Substitutions in a minibinder against a deazaflavin-dependent oxidoreductase

The target was a deazaflavin-dependent oxidoreductase (nitroreductase family) from Micrococcales.

Target sequence: MWNVCRSEIASIGVNNDVTTALHRSQLIDLTTTGRRSGLPRRIEIFLHDEDGVLFITGMPRRDRTRDWIHNITADPHVIVHLKQGIHADVPATARVITDPHEARPLIEAAARRWRRDDVDEMIAHSPLIVLTPATPPAA

Starting binder sequence: MSKNEEAYIMFVVDFKNEYKDSPKAMKLLKKLGEELKKKIEKLTGKELQKAYNEASEKIEKEQ

Backbone model:
Amino acid sequence: MWNVCRSEIASIGVNNDVTTALHRSQLIDLTTTGRRSGLPRRIEIFLHDEDGVLFITGMPRRDRTRDWIHNITADPHVIVHLKQGIHADVPATARVITDPHEARPLIEAAARRWRRDDVDEMIAHSPLIVLTPATPPAA
Amino acid sequence: MSKNEEAYIMFVVDFKNEYKDSPKAMKLLKKLGEELKKKIEKLTGKELQKAYNEASEKIEKEQ
Repeated sequence: MWNVCRSEIASIGVNNDVTTALHRSQLIDLTTTGRRSGLPRRIEIFLHDEDGVLFITGMPRRDRTRDWIHNITADPHVIVHLKQGIHADVPATARVITDPHEARPLIEAAARRWRRDDVDEMIAHSPLIVLTPATPPAA
Repeated sequence: MSKNEEAYIMFVVDFKNEYKDSPKAMKLLKKLGEELKKKIEKLTGKELQKAYNEASEKIEKEQ
């Protein structure tokens, strides 16, 4: 009685709700694999959505690379933890963006959101990753 | 949440990710974050970046 109908409804609702919730700019947790320890490292960070492209960036820093960039460079598999509205854990692959031409539209979106006018500094010295969810293909 | 609140949170979260295991650094971050919050809507990108860099230097001295 309940197991068949509930299973089908839950699967459809979760996939649609999680997909919609993932494509919003929001505060999340991100789990990476520690480069030195091999242990999970969970941090809090802001996820951006620009026209369906999911990305993470940060304040430009000239003096260091963030630990989570080092972790992702060593192992690009991460988990996105949605926590604003829907709670869901979404496996993803992260790609570090170093090409300024690829970075510019994403950095410009973040700069507009945060009222910054130092886009060239951000392109040169901000961290930038693009996330691709590892969700199974829909039928 | 407003876009100014998001920028403030981005500032604070960035330092929390680096210093969360240092109670001394986290106490200093709280004080610096409260000071920044009062003026963040008035800062340009260069002024915000300068404030960020100064906070980083102060927190590193506490390490």

All structures, and the effect of every sequence change, were computed predictions rather than measurements.

The first mutant, with the starting design as the reference, was N17I in helix 1. Binder N17 had rested against target I43 and hydrogen-bonded to the backbone of target E44. In this mutant, predicted binding was far weaker than in the reference. No reliable bound arrangement emerged. Isoleucine's side chain cannot form that hydrogen bond, which probably contributed.

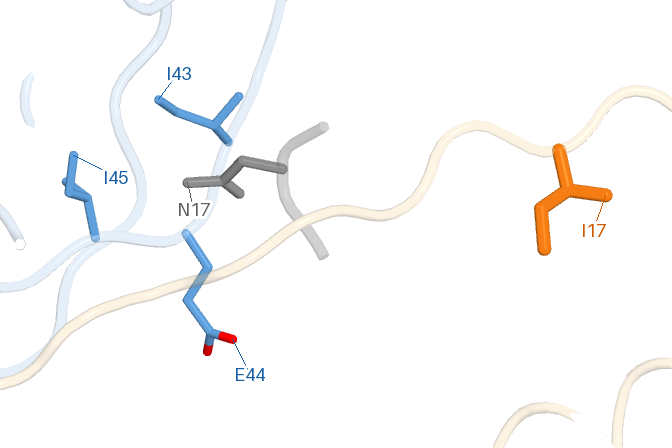
N17I overlaid on the reference pose near target I43, E44 and I45, with the old side chain gray, the new one orange and target residues blue. Throughout, dashed lines are the polar contacts of just the one model drawn; only those that persist from model to model count as bonds in the text.

D14V replaced a helix 1 aspartate that had formed a salt bridge with target R66. The mutant's modelled grip on the target was much looser than before. Its placement was uncertain, and the likely cost was the missing negative charge beside the arginine.

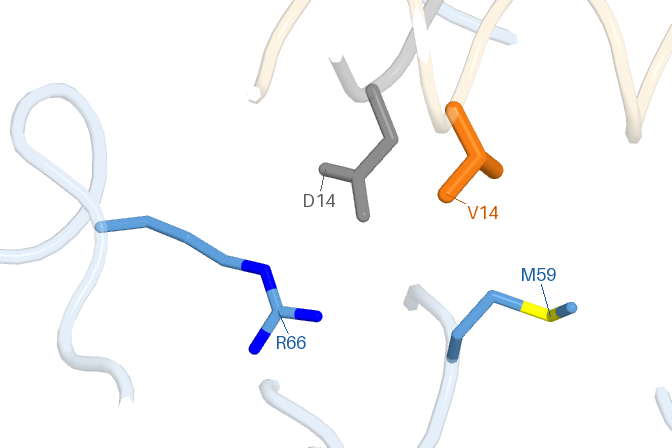
D14V with target M59 and R66.

K3A shortened a helix 1 lysine that had only grazed target R113. The prediction for K3A was essentially unaltered binding. Alanine made similarly marginal contact, suggesting that the lysine added little in this design. The substitution was not kept.

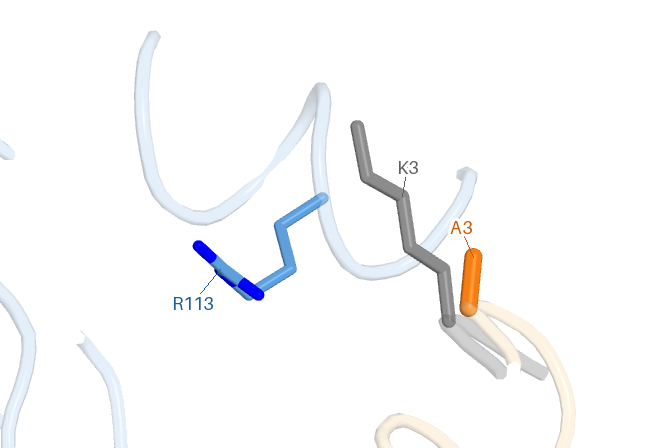
K3A beside target R113.

M10V changed a helix 1 methionine that had lain against target G58 and W114. Predicted affinity worsened sharply. The binder could not be placed with confidence, so no new contacts were available to explain the loss. Valine may have been a poor match for this spot despite being hydrophobic.

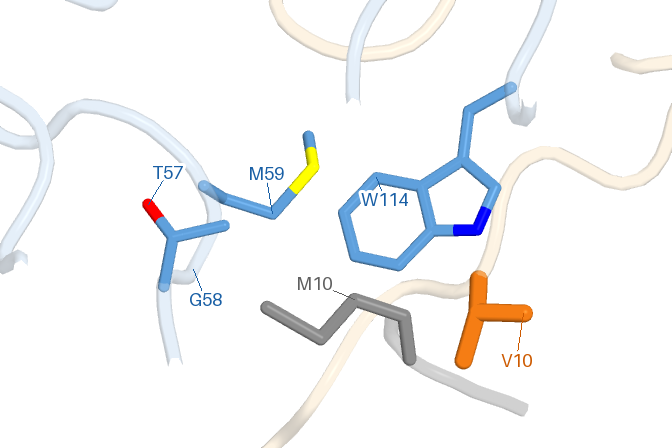
M10V overlaid on the reference pose, with target T57, G58, M59 and W114.

Y52D, in helix 3, replaced a tyrosine that had leaned on target M59 and R61. The binder bearing Y52D was predicted to underperform the reference by a wide margin. It had no well-defined pose. A short, charged aspartate presumably could not replace the ring's broad packing surface, even with an arginine nearby.

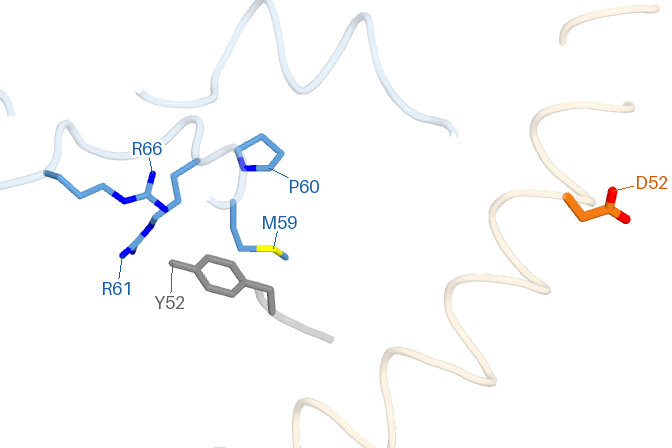
Y52D overlaid on the reference pose, with target M59, P60, R61 and R66.

D14R reversed the charge of the binder aspartate paired with target R66. Its computed effect was to reduce binding greatly. No dependable complex emerged, plausibly because the two arginines repelled each other. Together with D14V, this pointed to a need for negative charge here.

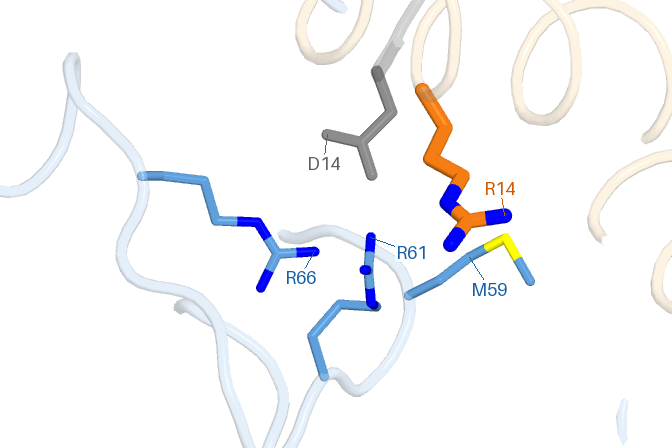
D14R with target M59, R61 and R66.

M26Q altered a helix 2 residue that had no consistent contact with the target. In this mutant, predicted binding was about as strong as in the reference. Glutamine also stayed out of the interface, which probably explained the tolerance, although binder Q49 gained packing against target R116. The reference was unchanged.

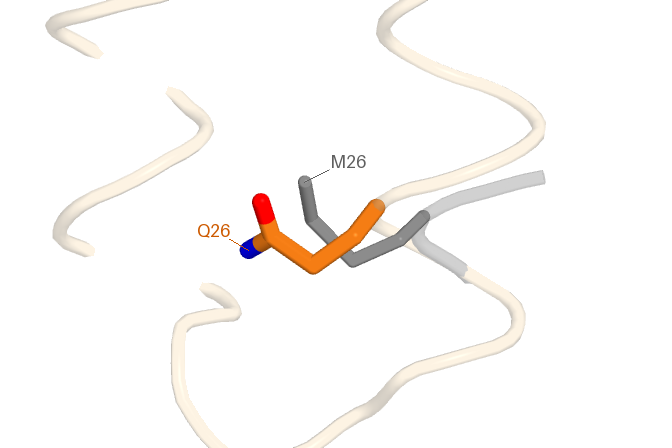
M26Q, with no target residue close enough to be drawn.

Q63R changed the binder's last residue, a loop glutamine without a lasting target partner. The modelled grip was no tighter or looser than before. The new arginine lay near target R64, but a mobile chain end may accommodate such like charges cheaply. It was not carried forward.

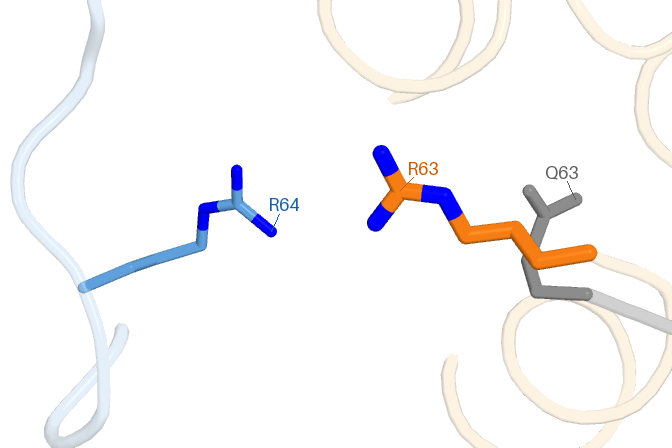
Q63R near target R64, with the old binder overlaid on the new pose.

N17F put an aromatic ring in place of the binder asparagine that had contacted target I43 and the E44 backbone. The prediction for N17F was severely impaired binding. The pose was again unresolved. Both hydrophobic replacements lacked asparagine's amide, strengthening the inference that its hydrogen bond mattered.

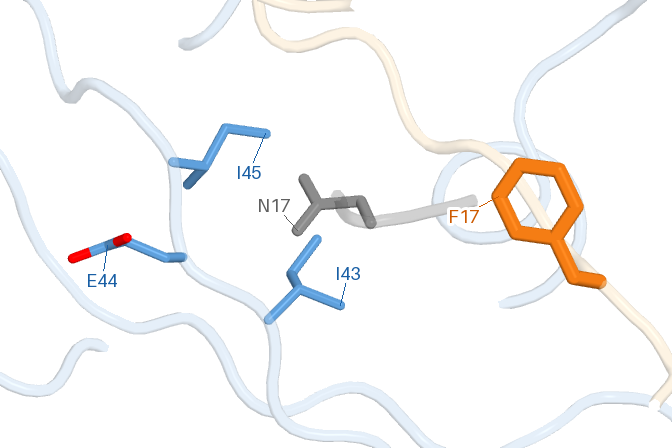
N17F overlaid on the reference pose, with target I43, E44 and I45.

V13L lengthened a helix 1 side chain that had sat against E44 on a target strand. Predicted affinity improved, and this mutant became the reference. Leucine kept the E44 contact. Elsewhere, binder E18 gained a hydrogen bond to the backbone of target D67, and binder Y19 and E60 gained a hydrogen bond and a salt bridge, respectively, to target R61. Binder K16 lost its salt bridge to target E44. Leucine's longer reach and greater preference for helices may have seated the binder better.

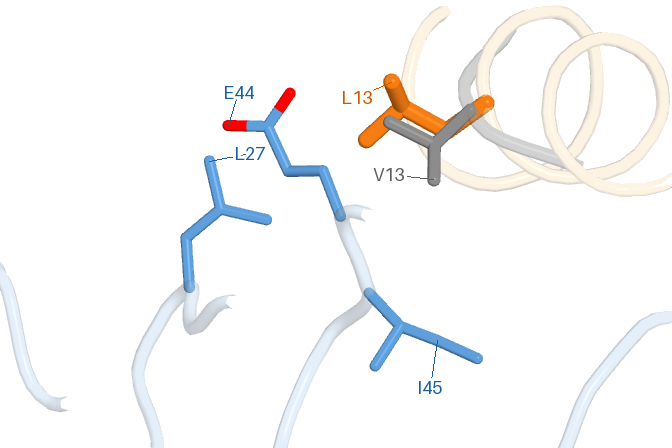
V13L with target L27, E44 and I45.

G45D, made on the V13L reference, replaced a helix 3 glycine that had just brushed target R116. The binder bearing G45D fell far short of the reference in predicted binding. Aspartate packed against target R115 and formed a salt bridge with it. Binder D14 and F15 also gained contacts with target R61, as did the backbone of binder L43 with target R115. However, the recently acquired hydrogen bonds of binder E18 and Y19 disappeared, along with binder Q49's packing against target P60. The new charge pair may have come at the price of a shifted interface.

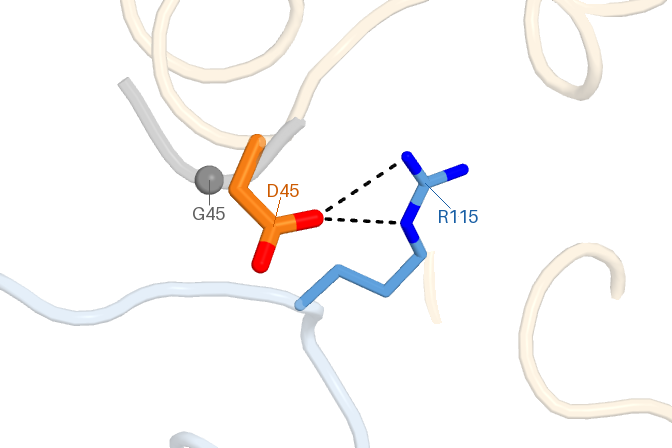
G45D beside target R115, with the old binder overlaid on the new pose.

E6I replaced a helix 1 glutamate that had rested on target R113. It did essentially nothing to predicted binding and was not kept. Isoleucine lay against target F46 and W114, binder M1 also reached F46, and binder K16 regained its salt bridge to target E44. The new contacts apparently did no more than compensate for losing a glutamate near an arginine.

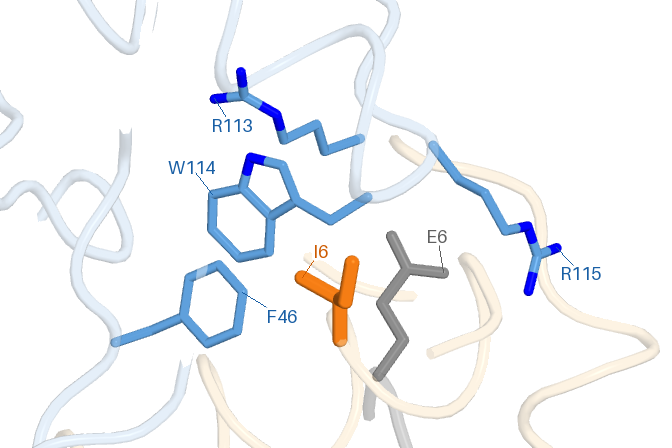
E6I with target F46, R113, W114 and R115.

Q49W changed a helix 3 glutamine that had packed against target P60 and hydrogen-bonded to both the P60 backbone and target R116. In this mutant, modelled binding was weaker than in the reference. Tryptophan leaned on R116 but made neither hydrogen bond, and binder E18 lost its bond to the target D67 backbone. Added bulk seemed a poor exchange for those polar links.

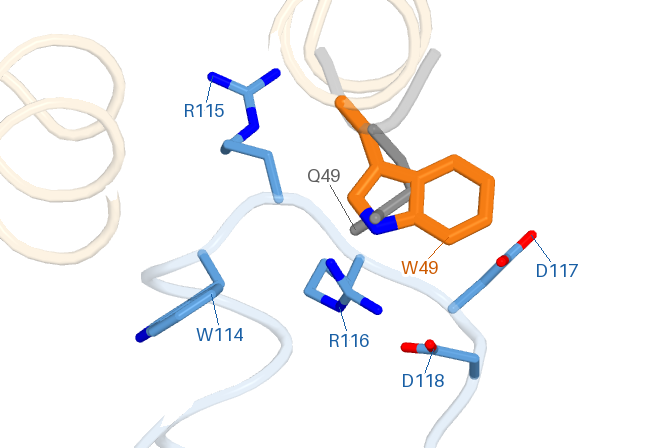
Q49W with target W114, R115, R116, D117 and D118, the old binder overlaid on the new pose.

K20D reversed the charge of a binder loop lysine that had sat near target R41 and hydrogen-bonded to the backbone of target R42. The predicted grip was about as tight as before. Aspartate formed a salt bridge with R41 but lost the backbone bond, and the two effects may have cancelled. Binder K3 also settled against the like-charged target R113, and the backbone of binder E41 bonded to target R115. The reference stood.

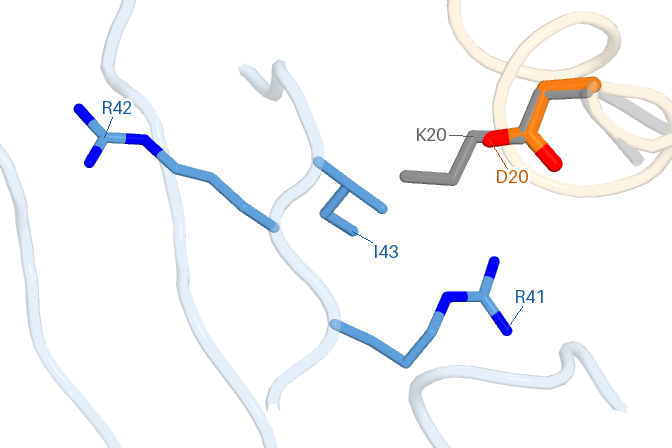
K20D with target R41, R42 and I43.

N17I was tried again, now alongside V13L, with the binder asparagine still touching target I43 and bonding to the E44 backbone. The prediction was impaired binding. This time a pose was resolved, with isoleucine against target I43 and I45 and binder L13 reaching target L27. Binder E18 left target D67 and gained salt bridges with target R61 and R66. These gains apparently did not make up for the lost backbone hydrogen bonds.

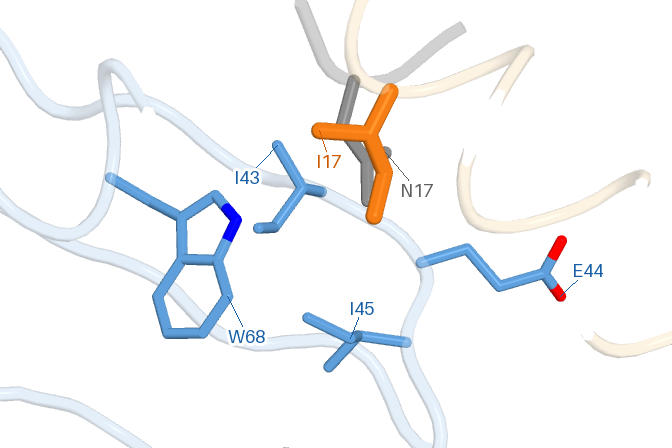
N17I with target I43, E44, I45 and W68.

Q49I placed a branched hydrophobic residue where the binder glutamine had bonded to the target P60 backbone and R116. Computed affinity worsened. Isoleucine touched target P60 and D118, and binder K3 met target R113, but both glutamine hydrogen bonds were gone, as was the bond from binder E18 to target D67. As with tryptophan, packing alone seemed insufficient.

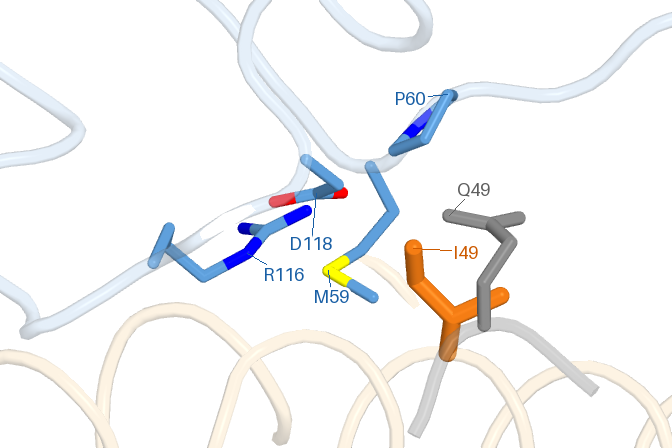
Q49I with target M59, P60, R116 and D118.

M10T shortened the helix 1 methionine, which in this reference had packed against target W114. The binder bearing M10T was predicted to outperform the reference and replaced it. Threonine kept the W114 contact, while binder M1 and K3 gained packing against target F46 and R113, respectively. The contacts did not explain the contrast with the similarly shaped valine. Threonine's hydroxyl may have suited the site, but M10V had been tested without V13L, so the background could also have mattered.

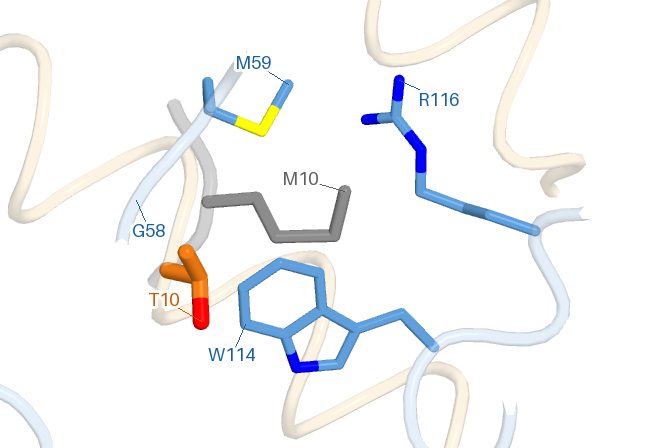
M10T with target G58, M59, W114 and R116.

G45S, added to V13L and M10T, replaced the helix 3 glycine that had lightly touched target R115 and R116. Its effect was to improve predicted binding, and it was kept. Serine hydrogen-bonded to the R115 backbone and packed against R116. Binder I9, F11 and K20 gained contacts with target F46, M59 and the R42 backbone, respectively, while binder L13, D14 and Q49 lost packing against target I45, M59 and R116. A small, neutral hydroxyl group probably fitted this target loop more easily than aspartate had.

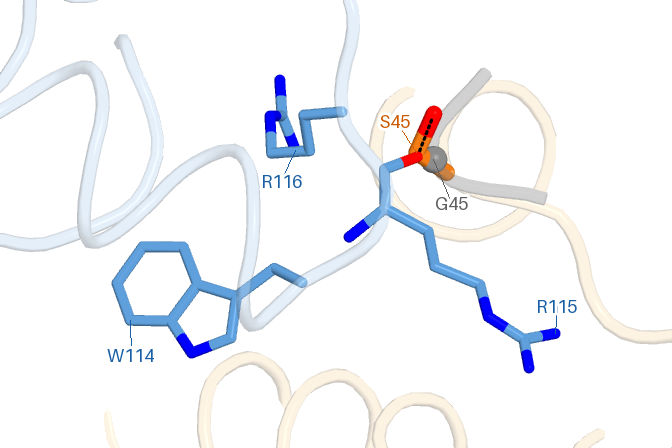
G45S with target W114, R115 and R116.

The best design overall carried V13L, M10T and G45S. It was predicted to bind far better than the starting design, with a confidently modelled interface.

Final binder sequence: MSKNEEAYITFVLDFKNEYKDSPKAMKLLKKLGEELKKKIEKLTSKELQKAYNEASEKIEKEQ

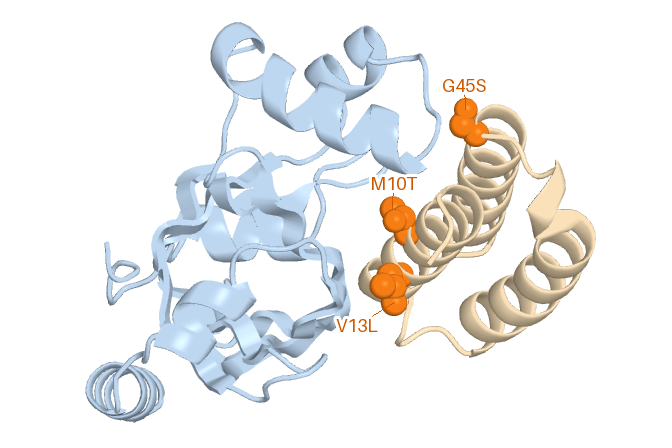
The whole final complex, with the target pale blue, the binder pale orange and the side chains that differ from the start as orange spheres.

Overall, the predictions favored a binder that hydrogen-bonded to the target's exposed backbone: N17 to target E44, S45 to target R115 and Q49 to target P60. They also favored an acidic residue at binder position 14 facing target R66, and tyrosine at 52 against target M59 and R61. Leucine was preferred to valine at binder position 13, and threonine to methionine at 10 against target W114, at least with L13 present. Binder E18, Y19 and E60 also engaged target R61 or R64 in the final model, but were never substituted.

The predictions disfavored hydrophobic replacements at binder positions 17 and 49, removal or reversal of the charge at 14, aspartate at 45 or 52, and valine at 10 in the starting design. The substitutions tried at 3, 6, 20, 26 and 63 made little difference. Although the target site was rich in arginine, no added aspartate improved predicted binding, even when it formed a salt bridge.